User: The target is a RiboL-PSP-HEPN domain-containing protein from Bacteroidia.

Target sequence: MNNDKLKKQLLAEELVLLEKSVTTLQLSVDKCRKILQKKEYTFEDMESFDSLTSKFGRTSDLYTQKVIRTIWMLLHEPFVPFIDLLNKAEKIRLVYSADKLLEIRDLRNQIAHEYIPEAVPGLVPEVIELTTFLFKSIEVSKQFIENRNWLPLAGADL

Starting minibinder: SEELNRIRTGLQLALLRVVSDMKNYDEIKDADKLKAFKADKAKKADAILAAAKKHGLSDDMKDLKAMVDELMKKINEAIKELEAQ

In silico complex, binder last:
């Protein structure tokens, strides 16, 4: 009993953080979509691209490594490795697409190992595209949570 | 007291966060990075458990401590596998 209450409390906290991260990522996507259309990039434009890729990674990690893991614990499912987790989550409609989330993980890993600053603008179109699928998956998960009534009222506004 | 109940819930939630973080160990494919991850999570868990002991709450943490111990075993096995490669 108390363990489920604690897990629901943790989920509520993680969802607040995720919502804030989604909002800042959305703003960065909107800004960088306009910047991409320019013929030349200023220093400030390059900083905006760096901010976008950082927010993409943070939001992706918060979603798949905290929120989805906490939901998995609330389902009383045994531990499974990350790839198996995503495949099983798709089958129960906890996430939109395991394949898309694996593409997001791979892009996030590529960003984390990108040492050439001038290569970052080349990643931005794919970051913007995959953010669409990341947000779609987050909405699927929010519906999954709502259907189970785990977070009545306080967590429903995510 | 109500203050002790708040402390108990806060410590339990903090340790649950450590347990949740530890479940992501399988995505760490570098033995040295996984050792650093293990050390960081052990340090955090030990601090939380020490605080719980000071408040007489060790029994309230027992199930979460068992989860930490189980995950530490899995992390140690993963380190051995990476070092064998």
């Amino acid at each position: 009993m108390n363990n489920d209450k604690l897990k629901k409390q943790l989920l509520a906290e993680e969802l607040v953080l995720l919502e804030k991260s989604v909002t800042t990522l959305q703003l960065s996507v909107d800004k960088c979509r306009k910047i991409l259309q320019k013929k030349e990039y200023t220093f400030e434009d390059m900083e905006s691209f760096d901010s976008l890729t950082s927010k993409f990674g943070r939001t992706s990690d918060l979603y798949t490594q905290k929120v989805i893991r906490t939901i998995w614990m609330l389902l009383h499912e045994p531990f499974v490795p990350f790839i198996d987790l995503l495949n099983k989550a798709e089958k129960i409609r906890l996430v939109y697409s395991a394949d898309k989330l694996l593409e997001i993980r791979d892009l996030r890993n590529q960003i984390a190992h990108e040492y050439i600053p001038e290569a970052v603008p080349g990643l931005v179109p794919e970051v913007i595209e995959l953010t669409t699928f990341l947000f779609k998956s987050i909405e699927v998960s929010k519906q999954f949570i709502e259907n189970r009534n785990w977070l009545p009222l306080a967590g429903a506004d995510l | 007291s109500e203050e002790l109940n708040r402390i108990r819930t806060g410590l339990q939630l903090a340790l649950l966060r450590v347990v949740s973080d530890m479940k992501n160990y399988d995505e760490i494919k570098d033995a040295d990075k996984l050792k650093a991850f293990k050390a960081d999570k052990a340090k955090k868990a030990d601090a939380i458990l020490a605080a719980a002991k000071k408040h007489g709450l060790s029994d309230d943490m027992k199930d979460l401590k068992a989860m930490v111990d189980e995950l530490m075993k899995k992390i140690n096995e993963a380190i051995k596998e990476l070092e064998a490669q």

Expert: All the structures and binding effects discussed here are computed predictions, not measurements.

User: What does R17->M do in the binder's first helix? R17 lies against target L10 and forms a salt bridge with target E13.

Expert: By the model, this mutant is far less likely to bind than the starting design. It has no reliable placement on the target, so its contacts are unknown. Methionine keeps a long, greasy chain but has no charge, which suggests that the pairing with E13 matters.

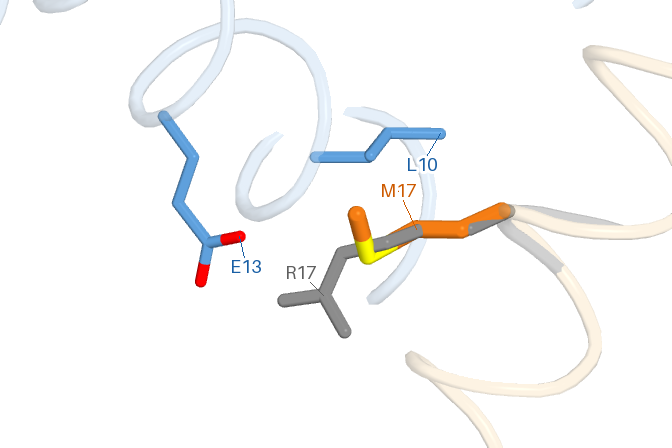
R17->M, overlaid on the starting pose near target L10 and E13, with the old side chain gray, the new one orange and target residues blue. Each close-up shows one of several predicted models, with close polar atoms joined by dashes; a bond that most other predictions lack is treated as absent in the text.

User: What about D26->N? Binder D26 makes a salt bridge with target R69, touches P81 and hydrogen-bonds to the backbone of F82.

Expert: Predicted binding becomes less likely, so the start remains the running best. N26 only grazes target F79 and P81. Asparagine is nearly the same size as aspartate, so the missing negative charge probably explains why the link to R69 disappears.

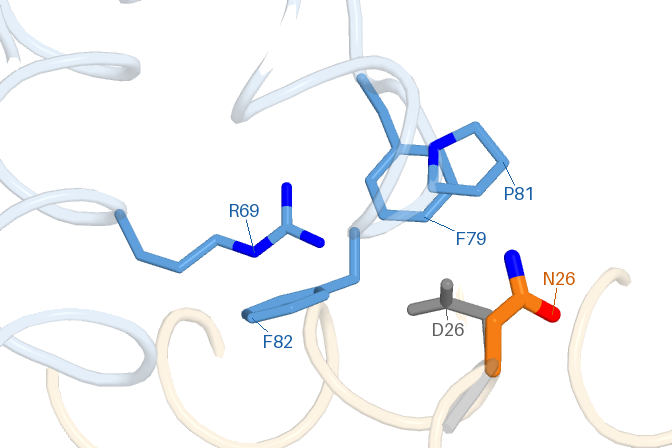
D26->N beside target R69, F79, P81 and F82.

User: How does R17->P fare, replacing the arginine that meets target L10 and E13?

Expert: The model makes it much less likely to bind than the start and cannot place it with confidence. Proline removes the charge and, lacking a backbone amide hydrogen, may also distort the helix that faces the target.

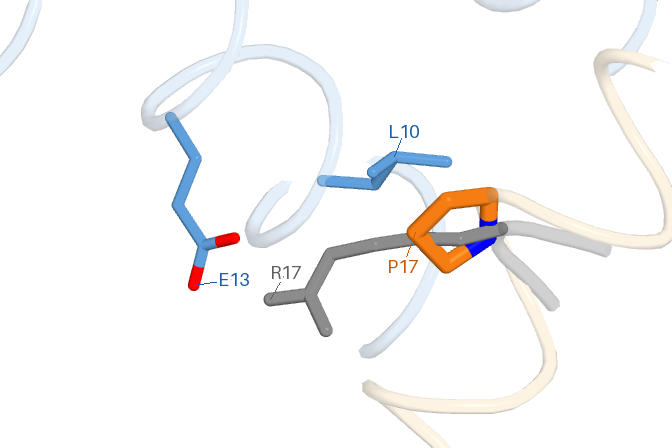
R17->P, superimposed on the starting pose, with target L10 and E13.

User: And D26->V, at the aspartate that contacts target R69, P81 and F82?

Expert: Its modelled chance of binding falls far below the start's, and no dependable pose emerges. Valine can neither pair with R69 nor accept a side-chain hydrogen bond from the F82 backbone. Its branching close to the main chain may also suit the helix poorly.

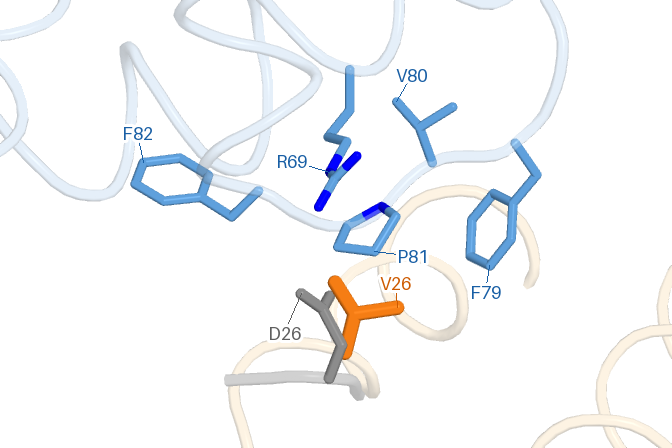
D26->V among target R69, F79, V80, P81 and F82.

User: What if that same aspartate, the partner of target R69 and the F82 backbone, undergoes D26->Y?

Expert: This mutant is also predicted to be far less likely to bind than the start. Yet Y26 hydrogen-bonds to both partners and rests against target R69, F79, P81 and F82. Like asparagine and valine, tyrosine is neutral, so extra contact apparently cannot replace the salt bridge.

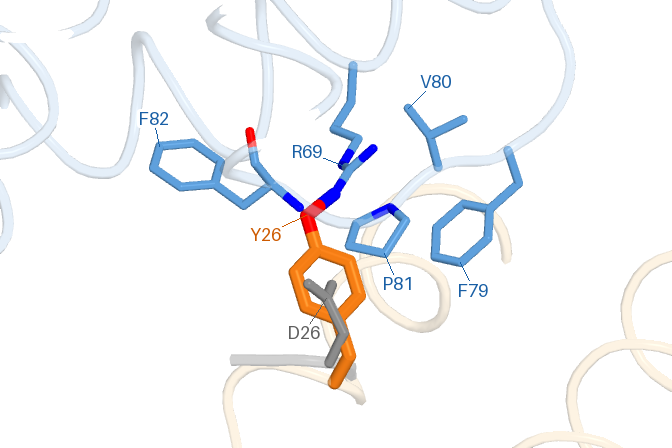
D26->Y with target R69, F79, V80, P81 and F82.

User: Binder L16 sits among target L6, K7, L10 and M73. What follows from L16->Q?

Expert: Binding is much less likely than for the start, according to the model, which finds no trustworthy arrangement for the pair. The target patch is largely nonpolar, and burying glutamine's amide there would probably cost hydrogen bonds to water without supplying replacements.

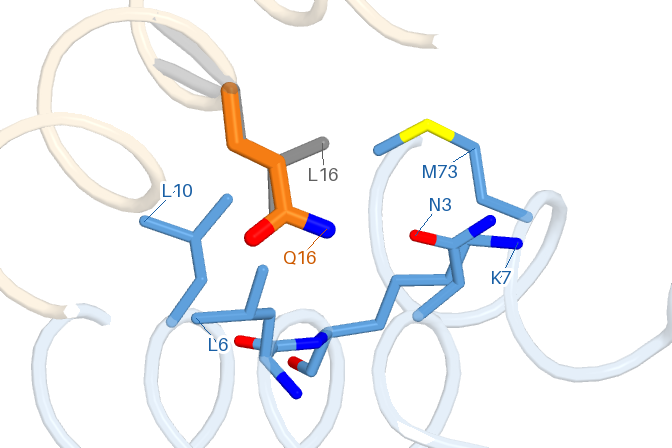
L16->Q, laid over the starting pose, with target N3, L6, K7, L10 and M73.

User: Binder Y25 leans on target F79. How does Y25->M compare?

Expert: It comes out less likely to bind in the prediction, and the start stays in place. M25 still touches F79, and binder D63 gains a hydrogen bond to the backbone of target M1. Those contacts don't explain the decline, though an aromatic ring may fit against phenylalanine better than a flexible chain does.

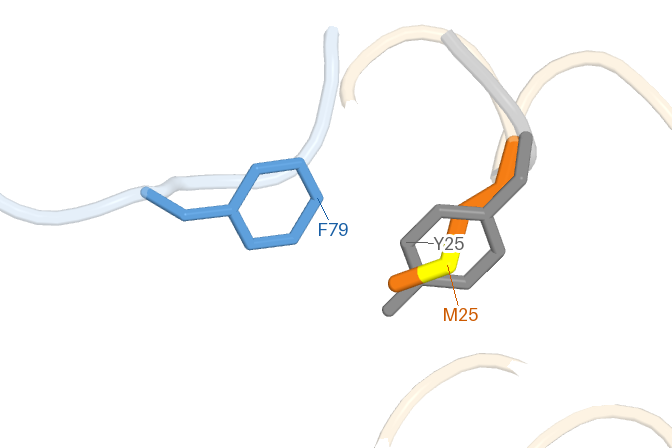
Y25->M next to target F79.

User: What does L16->Y do to the leucine nestled against target L6, K7, L10 and M73?

Expert: The computed likelihood of binding drops steeply from the start, with no convincing pose. Tyrosine may be too bulky, or its hydroxyl too polar. Together with the glutamine result, this suggests that the patch prefers a medium-sized, wholly nonpolar side chain.

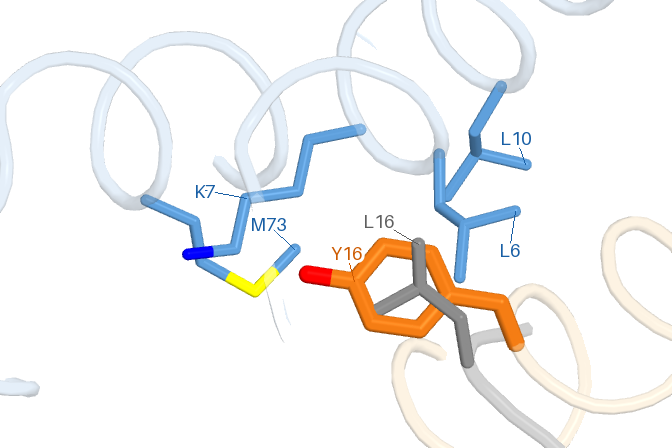
L16->Y among target L6, K7, L10 and M73.

User: And L13->A? Binder L13 contacts target Q9 and L10.

Expert: The model rates this mutant far less likely to bind than the start and leaves its position uncertain. Alanine suits helices well, so the likelier problem is that its methyl group is too short to cover the surface that leucine reaches.

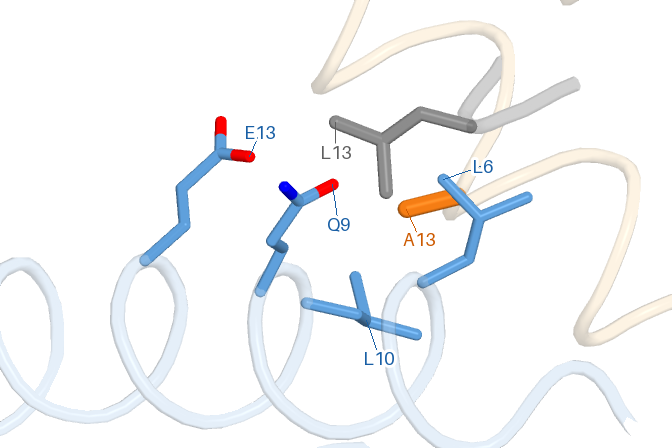
L13->A near target L6, Q9, L10 and E13.

User: L71, in the binder's third helix, has no consistent contact with the target. What happens with L71->Y?

Expert: The mutant is more likely to bind, by the model, and becomes the running best. Y71 reaches target F79, which binder Y25 also touches. The longer aromatic side chain plausibly lets the third helix help bury that ring.

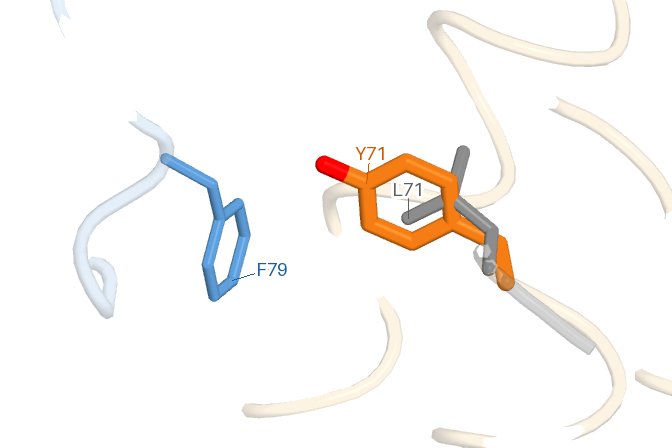
L71->Y beside target F79.

User: With Y71 carried forward, what does K23->S do? Binder K23 lies against target M73 and F79, and its backbone hydrogen-bonds to target R69.

Expert: Binding becomes more likely in the model, so S23 joins Y71 in the running best. Serine keeps the backbone bond to R69 and gives up the contacts with M73 and F79. The contacts alone don't account for the gain, but removing a long, positive side chain near R69 may ease repulsion or crowding.

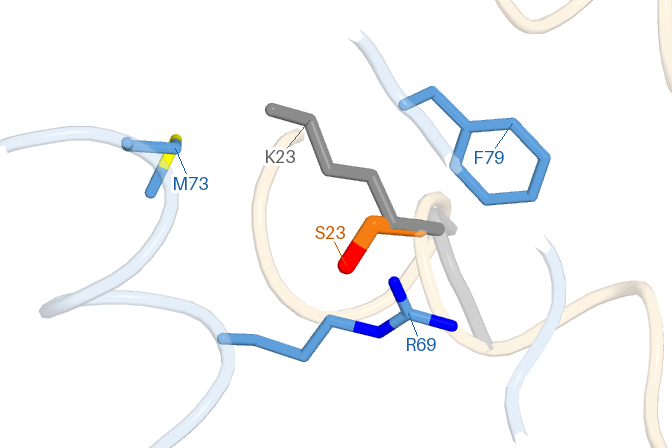
K23->S with target R69, M73 and F79.

User: In this design, D63 on the binder's third helix touches target M1. What about D63->F?

Expert: Compared with the running best, it is predicted to be less likely to bind, so D63 stays. F63 touches both M1 and N3 of the target, and the added contact offers no clear explanation. Perhaps a large nonpolar ring gains little shelter beside the end of a chain.

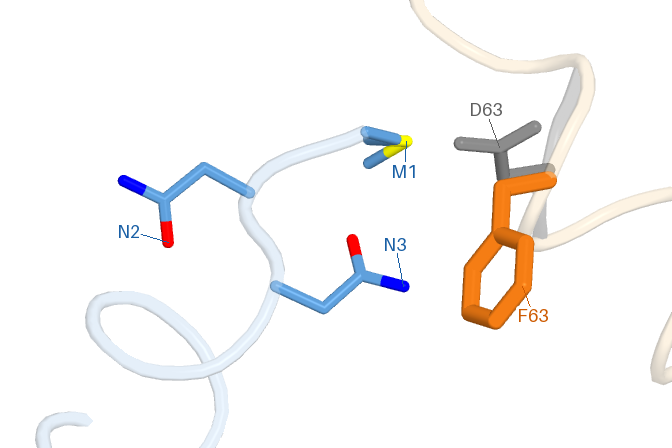
D63->F near target M1, N2 and N3.

User: Binder E81, also on the third helix, makes no lasting target contact. How does E81->K fare?

Expert: By the model, it is about as likely to bind as the running best, and the mutation is not kept. K81 has no stable partner on the target either, so the charge reversal is probably too remote to matter.

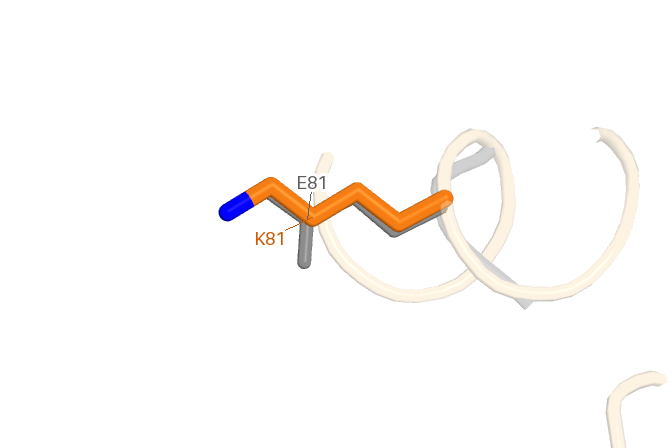
E81->K, with no target residue near enough to draw.

User: S20, in the binder's first helix, only brushes target L10, E14, Q65, K66, T70 and M73. What comes of S20->R?

Expert: The prediction makes this mutant more likely to bind, and it becomes the running best, retaining S23 and Y71. R20 forms a salt bridge with target E14 and lies along K66 and M73. Elsewhere, binder S23 now rests against target R69, while binder D21 loses its salt bridge with K66. The new pairing and packing seem to outweigh both that loss and the closeness of R20 to the positive K66.

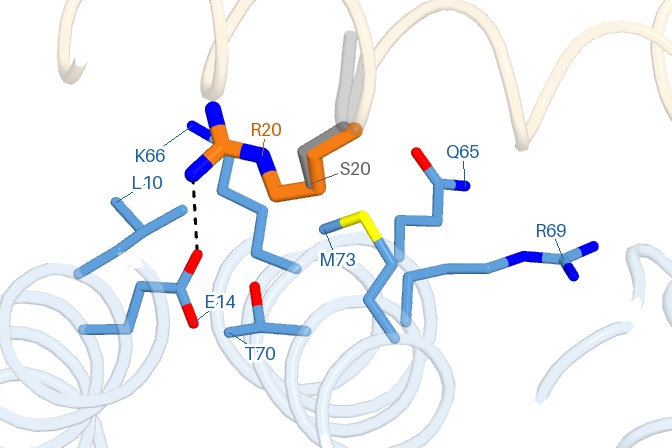
S20->R among target L10, E14, Q65, K66, R69, T70 and M73.

User: On that background, what does R17->Y do? Binder R17 still touches target L10 and pairs with target E13.

Expert: It leaves the design far less likely to bind in the model, so R17 stays. Y17 keeps the L10 contact but offers E13 a hydrogen bond in place of the salt bridge. Binder R20 gains contact with target R69 and a hydrogen bond to T70, and binder D21 pairs with target K66 again. Meanwhile, binder S23 loses its packing against R69, and binder D63 its hydrogen bond to the backbone of target M1. As with methionine and proline, the missing positive charge is a likely cause.

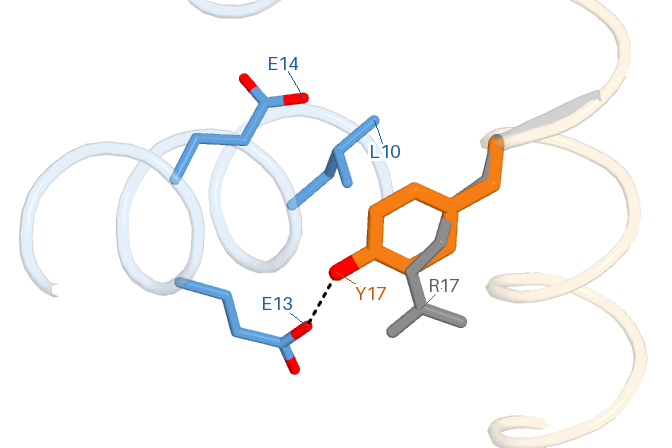
R17->Y with target L10, E13 and E14.

User: Binder L13 now sits against target L6, Q9 and L10. What about L13->M?

Expert: The predicted chance of binding is essentially unchanged, and the running best keeps leucine. M13 touches the same residues, although binder S23 loses its packing against target R69. Set beside the alanine result, this suggests that the position needs nonpolar bulk but tolerates some variation in shape.

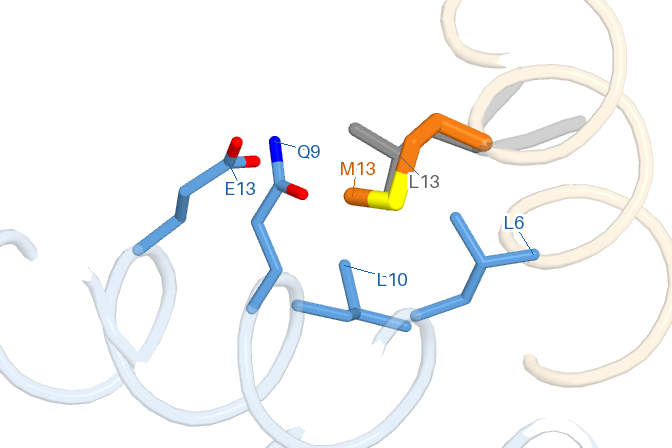
L13->M near target L6, Q9, L10 and E13.

User: Which design is best overall?

Expert: The one combining S20->R, K23->S and L71->Y. By the model, it is far more likely to bind than the start, and its interface is predicted with confidence.

Its sequence: SEELNRIRTGLQLALLRVVRDMSNYDEIKDADKLKAFKADKAKKADAILAAAKKHGLSDDMKDLKAMVDEYMKKINEAIKELEAQ

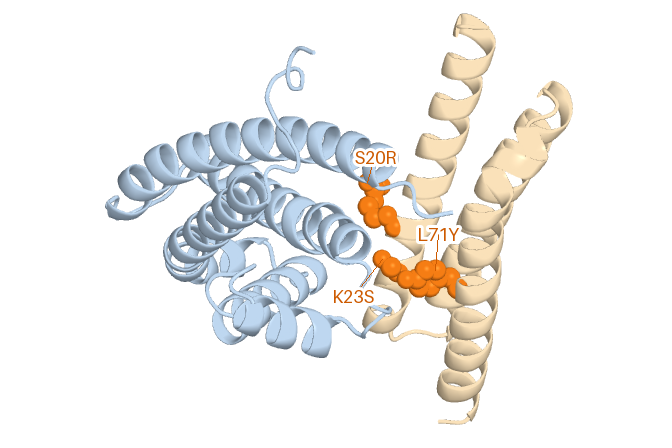
The whole final complex, with the target pale blue, the binder pale orange and the side chains changed from the start as orange spheres.

User: What does this target want from a binder?

Expert: The predictions favor a first helix that combines nonpolar packing with well-placed charges. Binder L13 and L16 cover the patch around target L6 and L10, with L16 also reaching M73. Position 13 accepts leucine or methionine, while 16 does best with leucine among the residues tried.

For charge, they favor arginine at binder positions 17 and 20, facing target E13 and E14, and aspartate at 26, facing target R69 and the F82 backbone. Around target F79, they prefer tyrosine at binder positions 25 and 71, and serine over lysine at 23. Binder N24 also hydrogen-bonds to target Q65 and R69, and binder E27 pairs with target R105, though no mutant tests either.

The changes to avoid in the binder, by these predictions, are neutral residues at 17 or 26, even ones that hydrogen-bond, along with a tiny side chain at 13, a polar or oversized one at 16, methionine at 25 and phenylalanine at 63.